Student: The target is a response regulator receiver protein from Desulfovibrionales, possibly just one domain: MSQHRQRLFIVEDEERIRHNLLLFFEDYEDELEVRTAATAEEALERLREEQADICLVDMRLPGINGNEFIRIAGEMGYCEHYLLHTGSIDLLDPETLAEIGLTSDDAFIKPCDLHEILHRIRQLRQQSES

The starting nanobody is: QVQLQESGGGLVQAGGSLRLSCAASGHTPAIKVTGWFRQAPGKEREFVGAIRSRNGRTSYADSVKDRFTISRDNAKNTVYLEMNNLKPEDTAVYYCAAMWNNGGDVGNENLYHYWGQGTQVTVSS

This is the structural model for those sequences.
């Protein structure tokens, strides 16, 4: 059992994208324990039971959207860090990102090289362990 | 929902010391970073320092880093700002703030979701 595995929770409603993310992060199971949900509502239920270190969130979700998910999860303390994985028309300007506690370093526009997301996760882990 | 309350402000002579407190109540697990900011008359609010809840790591603005210390008492849900060797330019309203994202830019006031009401510190010559 590794106490140093980061708990990554992915909220993504598109099955194809969710599958691609799971396949990518499968190669890094020594670093990451990955969970997913197709909706923000499901994600909030599961995070209430077991929190996460990093939440990777799609901005467009059915029901509660990604922005509102981050507000709710943030107010409840469910994740240490929040990252966006979003389409280009969903890219938020700096002021809107700041309202949910994020900077441009936390937002990744689809399609992106998933190694960029991994790099950010590793940065956040290093900051948390220093 | 989190509420923050500063206390400990007042009038102090230059060279003196003062300790500010930031008491948190409500859903305190949401607090990932607690920061201190200050605003002098006629100036923009500026970062003073911050402490991360997860590991207690602190960061400070260059202007205060050898004189100010941030610490915490988890049992009381309280963060302290200990200010030593105070100067007239430290005169300001001091605010504590908290954010729910343990991000890298603790000096960016726009990332803080919860704010206290502020406490006045006045340093006389």
């Amino acid at each position: 059992m590794s106490q140093h595995r980061q708990r990554l929770f992915i909220v993504e409603d598109e099955e194809r994208i969710r599958h691609n993310l799971l396949l990518f992060f499968e190669d890094y199971e020594d670093e990451l324990e990955v969970r997913t949900a197709a909706t923000a509502e499901e994600a909030l239920e599961r995070l209430r039971e077991e929190q996460a270190d990093i939440c990777l969130v799609d901005m467009r979700l059915p029901g509660i959207n990604g922005n509102e998910f981050i507000r709710i999860a943030g107010e409840m303390g469910y994740c240490e860090h929040y990252l966006l994985h979003t389409g280009s028309i969903d890219l938020l300007d700096p002021e809107t990102l700041a309202e949910i506690g994020l900077t441009s370093d936390d937002a990744f526009i689809k399609p992106c090289d998933l190694h960029e997301i991994l790099h950010r996760i590793r940065q956040l882990r290093q900051q948390s362990e220093s | 929902q989190v509420q923050l309350q500063e206390s400990g402000g007042g009038l102090v002579q230059a060279g003196g010391s003062l300790r500010l407190s930031c008491a948190a109540s409500g859903h305190t697990p949401a607090i990932k970073v607690t920061g201190w900011f200050r605003q002098a008359p006629g100036k923009e609010r500026e970062f003073v320092g911050a402490i991360r809840s997860r590991n207690g790591r602190t960061s400070y603005a260059d202007s205060v880093k050898d004189r100010f210390t941030i610490s915490r008492d988890n049992a009381k849900n309280t963060v302290y700002l200990e200010m030593n060797n105070l100067k007239p330019e430290d005169t300001a309203v001091y605010y504590c703030a908290a954010m729910w994202n343990n991000g890298g830019d603790v000096g960016n006031e726009n990332l803080y979701h919860y704010w206290g009401q502020g406490t006045q510190v006045t340093v006389s010559s």

Where do they meet?

Tutor: Numbering each chain sequentially, without an antibody scheme, the binder's CDR3 lays Trp100 against target Arg71, Gly74, Glu75, Tyr82 and Ile100, while its Asn102 hydrogen bonds to target Glu80 and His81. CDR1 covers target Glu75 to Gly77, and CDR2 reaches target Asp53 and Ser128. All structures and binding changes here are computed, not measured.

Student: What does the first step, K32R+G56D+N102G, do?

Tutor: It is expected to hurt badly, so the start remains the running best. Binder Lys32 forms a salt bridge with target Glu80, and binder Gly56 has no stable contact. Glycine at 102 removes a side chain that bonds to that same glutamate, a plausible cause, but the variant has no reliable placement to inspect.

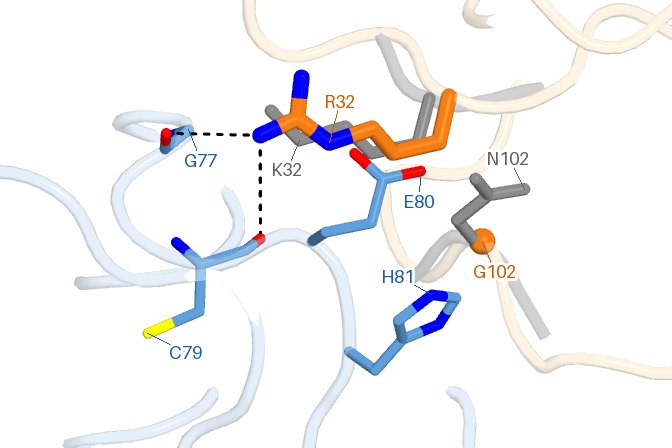
K32R+N102G near target Gly77, Glu80 and His81, with old side chains gray, new ones orange and target residues blue. Dashes in these pictures mark polar contacts in a single prediction; the text goes by what most predictions agree on, which may be fewer bonds.

Student: And Y114F, in CDR3?

Tutor: It comes out ahead in the prediction and becomes the running best. The tyrosine only grazes target Glu75, and phenylalanine, lacking the hydroxyl, has no consistent contact here. Binder Lys32 also stops resting on target Gly77. These contacts don't explain the gain.

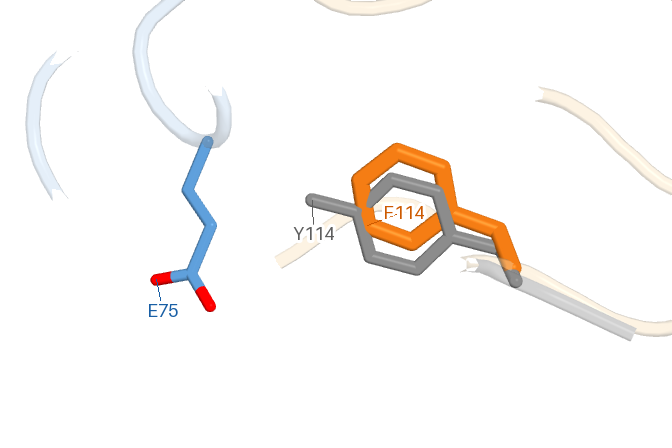
Y114F beside target Glu75.

Student: What about N55V, in CDR2?

Tutor: Predicted binding is weaker, and the edit is dropped. Binder Asn55 hydrogen bonds to the backbone of target Gln127 and Ser128. Valine's side chain cannot, and it only brushes target Ser128 and Ser130, so apparently little repays the loss.

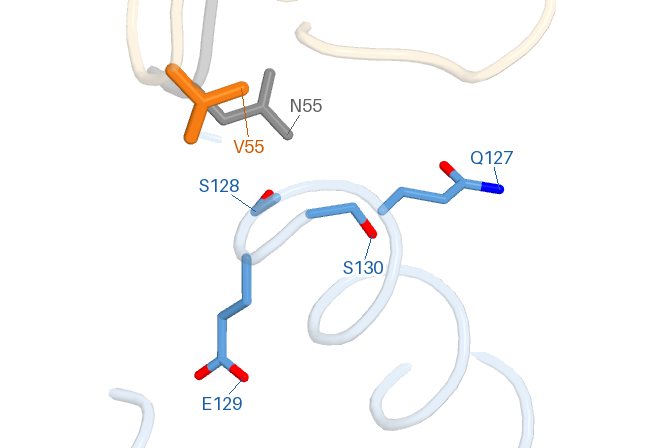
N55V beside target Gln127 to Ser130.

Student: How does N101H+H113K fare?

Tutor: The pair is favored by the calculation and joins the running best. Binder Asn101 bonds to the backbone of target Tyr82 and Gly101. Histidine keeps the Tyr82 bond, gains one to target Asp106, and lies against target His81, Tyr82, Leu102 and Asp106. Binder Lys113 bonds to the target backbone at Ala98, where histidine used Gly101, and binder Trp100 loses contact with target Tyr82. A ring that both packs and hydrogen bonds seems to suit position 101, though neither edit is tested alone.

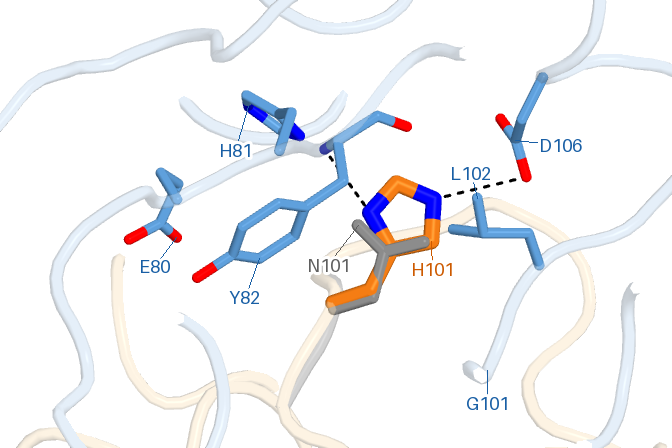
N101H among target His81, Tyr82, Leu102 and Asp106.

Student: Staying in CDR3, what about G103P+L111I+F114Y?

Tutor: It comes out far behind in the prediction and is discarded. Binder Gly103 makes a backbone hydrogen bond to target Gln127, which proline merely skims. Binder Ile111 keeps leucine's partners, while its Tyr114 hardly reaches target Glu75, where phenylalanine rests in the running best. Binder Lys113 gains a bond to target Glu99's backbone, but binder Lys32 loses its salt bridge, and binder Asn55 and His101 lose packing on target Ser128 and Asp106, respectively. The cost may be spread across the interface.

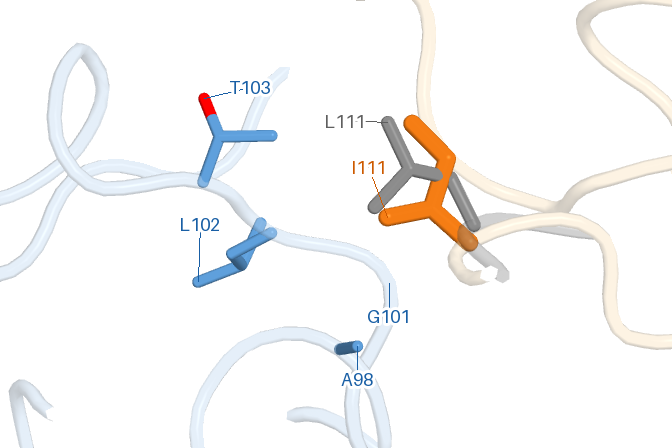
L111I beside target Ala98, Gly101 and Thr103.

Student: What happens with R54N+R57E+H101F?

Tutor: It is predicted to be very damaging and is not kept. No dependable complex emerges. Binder Arg54 pairs with target Asp53, while its Arg57 just reaches target Ser130. Making CDR2 more negative near acidic residues may be costly, and phenylalanine cannot reproduce histidine's side-chain hydrogen bonds.

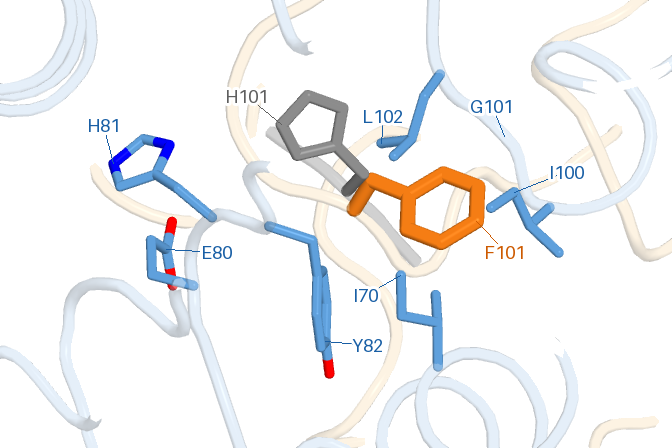
H101F laid onto the earlier design's pose, near target His81, Tyr82 and Leu102.

Student: And G103P+G104I+L111I?

Tutor: This is predicted to be advantageous, and all three edits enter the running best. Binder Gly104 scarcely meets target Gln127, whereas isoleucine sits against the target helix at Gln123 and Leu124. Binder Pro103 again gives up its backbone bond, and Ile111 trades target Ala98 for Leu102. Binder Arg52 and Arg57 gain bonds to target Gln127, while binder Phe114 leaves target Glu75. G103P+L111I also appears in the discarded step with F114Y, so the new nonpolar contact at 104 is a likely contributor, though keeping Phe114 may matter too.

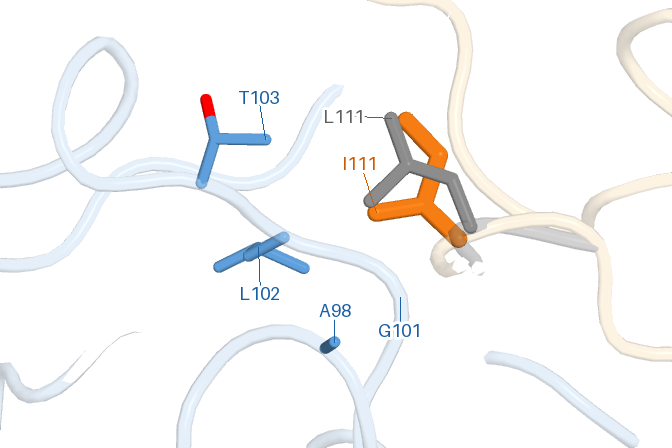
L111I near target Gly101, Leu102 and Thr103.

Student: What does A30E+K32Y+N102Q do?

Tutor: Predicted binding is much weaker, so the running best stands. The variant cannot be placed with confidence. Binder Ala30 sits against target Glu75, where another glutamate could be repelled. Tyrosine at 32 removes a positive charge near target Glu80, and glutamine at 102 may carry its amide too far to bond there.

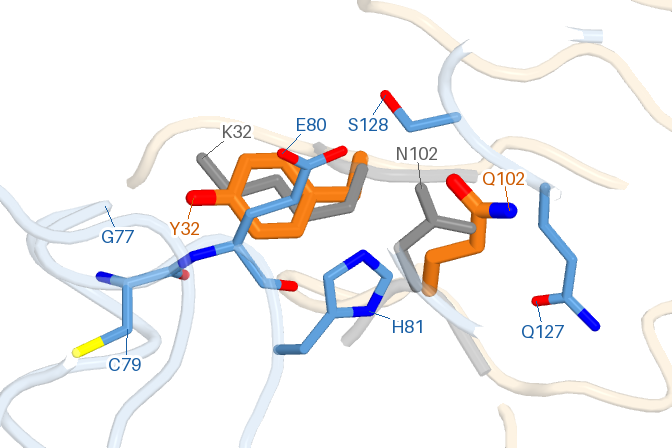
K32Y+N102Q near target Gly77, Glu80 and His81.

Student: What about N102F alone?

Tutor: It is strongly disfavored by the calculation and dropped. This edit alone is enough to leave no trustworthy pose. Binder Asn102 holds target Glu80 through both backbone and side chain, and also bonds to target His81. The spot probably needs a compact polar group, which fits the glycine and glutamine variants too.

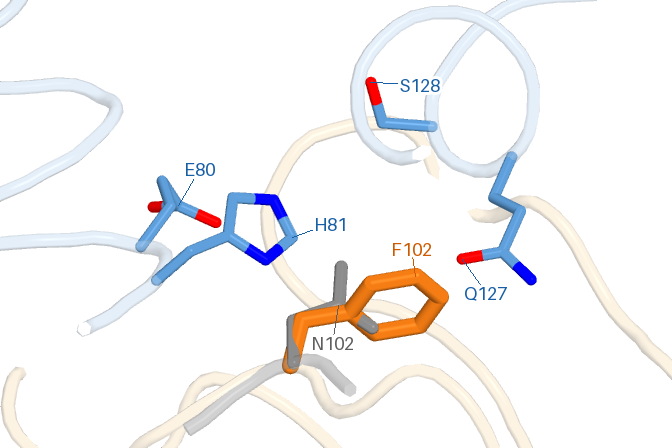
N102F beside target Glu80 and His81.

Student: How about N110D+I111L?

Tutor: That is expected to hurt greatly, and neither edit stays. Local contacts don't explain it: binder position 110 still grazes target Ala98, and 111 keeps its partners. Elsewhere, binder Asn102 gains a bond to target Gln127, but binder His101 loses its bond and packing with target Asp106, suggesting an indirect cost.

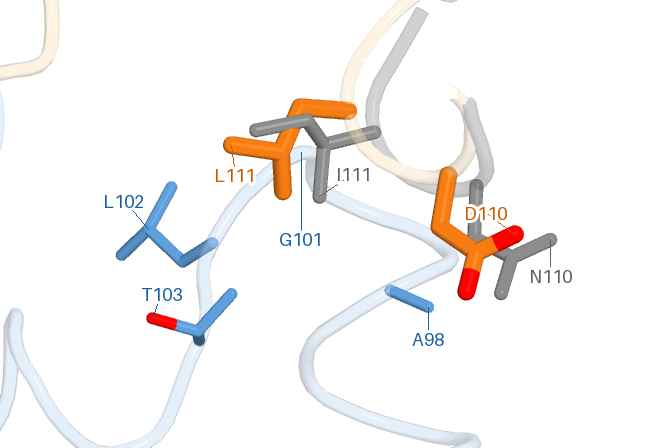
N110D+I111L near target Ala98, Gly101 and Thr103.

Student: And K32L+R54K+N110F?

Tutor: It falls far behind in the prediction and is set aside. Binder Leu32 loses lysine's bond to target Gly77's backbone. Binder Lys54, though still positive, lacks arginine's salt bridges to target Asp53 and Glu80, perhaps because it has no broad, forked tip. Binder Phe110 adds little contact. Other contacts shift too, but the lost polar links are plausible causes.

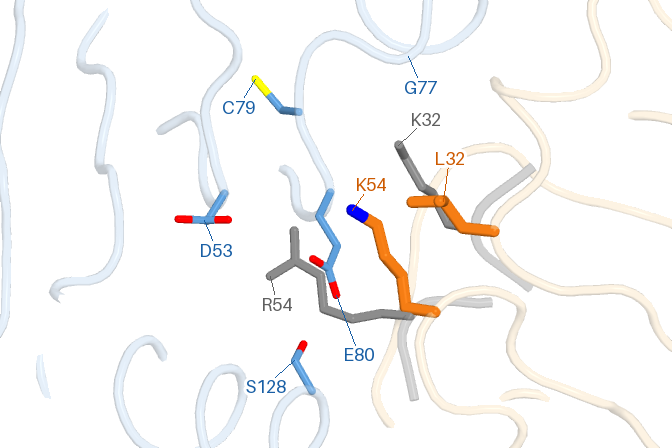
K32L+R54K near target Asp53, Gly77 and Glu80.

Student: What does P29I do in CDR1?

Tutor: It is predicted to be tolerated, with essentially no change, so proline stays. Proline brushes target Gly77, and isoleucine only skims target Met76 and Gly77, consistent with a peripheral position.

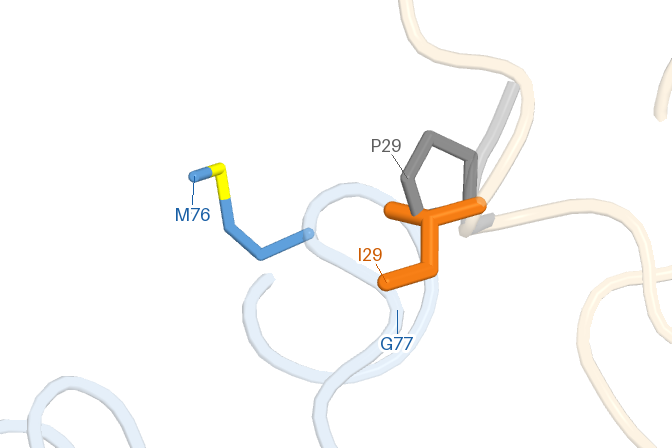
P29I beside target Met76 and Gly77.

Student: What about H101K+N110V?

Tutor: The calculation heavily disfavors it, and it is discarded. There is no credible pose to read. Binder Asn110 hardly touches the target, so suspicion falls on 101: lysine might attract target Asp106, but it lacks the flat ring that lies against target His81 and Tyr82.

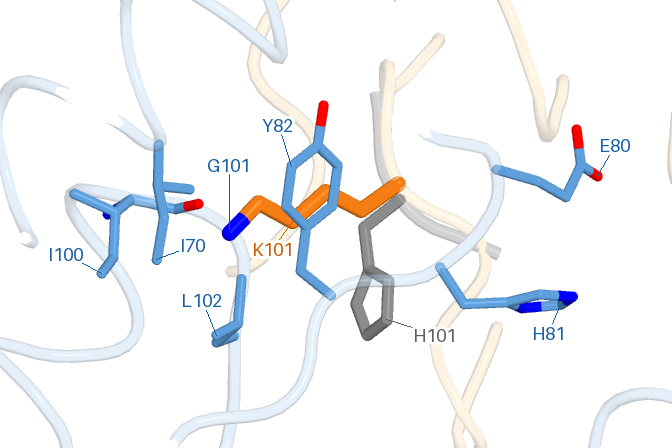
H101K laid onto the earlier design's pose, near target Glu80, His81 and Tyr82.

Student: And H101L+I111S?

Tutor: Predicted binding is far weaker, leaving the running best unchanged. The placement is again uncertain. Leucine cannot supply histidine's hydrogen bonds, and serine offers less surface than isoleucine to target Gly101 through Thr103. Either loss could matter.

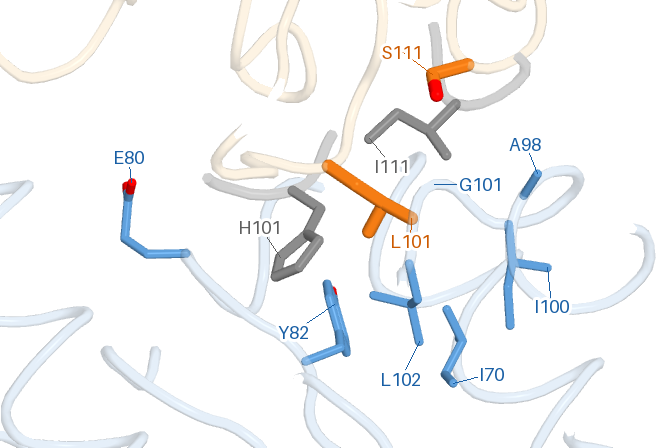
H101L+I111S near target Tyr82, Ala98 and Leu102.

Student: How does H27Y+R52Y+R57K fare?

Tutor: It is predicted to be highly damaging and is not carried forward. Binder Tyr27 preserves histidine's contacts with target Met76. Binder Tyr52 still lies on target Gln127 but loses arginine's hydrogen bond, and binder Lys57 bonds to the target backbone at Gln126 and Glu129 instead of Gln127 and Glu129. Despite some new contacts elsewhere, binder His101 again parts from target Asp106, which may contribute.

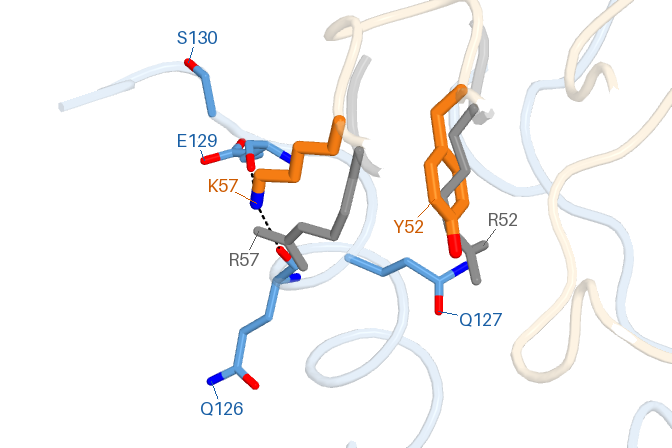
R52Y+R57K near target Gln126, Gln127 and Glu129.

Student: What does N55V do on this running best?

Tutor: It comes out about level in the prediction, so asparagine stays. The bonds to the target backbone vanish as before, but valine now settles against target Ser128, Glu129 and Ser130. That packing may compensate, suggesting that an edit's cost depends on its surroundings.

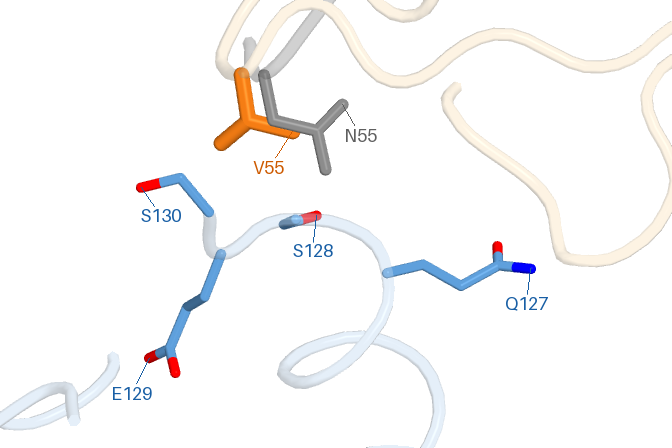
N55V alongside target Gln127 to Ser130.

Student: Which design is best overall?

Tutor: The one carrying N101H+G103P+G104I+L111I+H113K+Y114F. Its predicted binding is far stronger than the start's, and its interface is confidently modelled: QVQLQESGGGLVQAGGSLRLSCAASGHTPAIKVTGWFRQAPGKEREFVGAIRSRNGRTSYADSVKDRFTISRDNAKNTVYLEMNNLKPEDTAVYYCAAMWHNPIDVGNENIYKFWGQGTQVTVSS

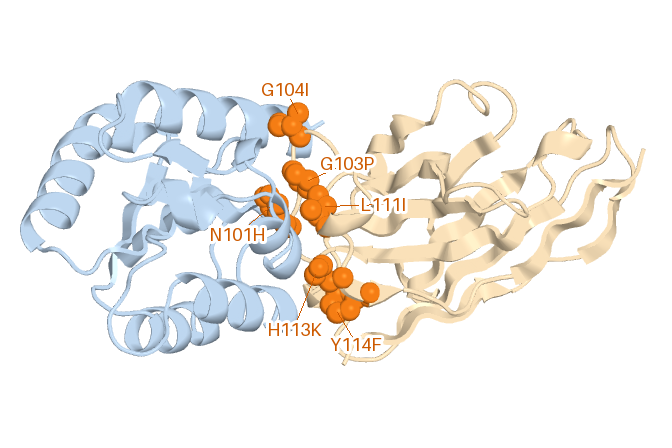
The final complex, with the target pale blue, the binder pale orange and side chains that differ from the start as orange spheres.

Student: So what does this target want from a binder?

Tutor: The predictions favor a CDR3 with compact, polar Asn102 against target Glu80 and His81, and a hydrogen-bonding ring, His101, between target Tyr82 and Asp106. Around these, binder Ile104, Ile111 and the never-edited Trp100 supply nonpolar bulk. They also favor binder Lys32 and Arg54 near the acidic patch of target Glu80 and Asp53, and binder Arg52 and Arg57 as hydrogen-bond donors to target Gln127.

They argue against replacing binder Asn102 or His101, pulling that histidine away from target Asp106, or stripping positive charge near the acidic patch. Of these preferences, only Asn102 is backed by an isolated edit; the rest are inferred from combined edits and modelled contacts.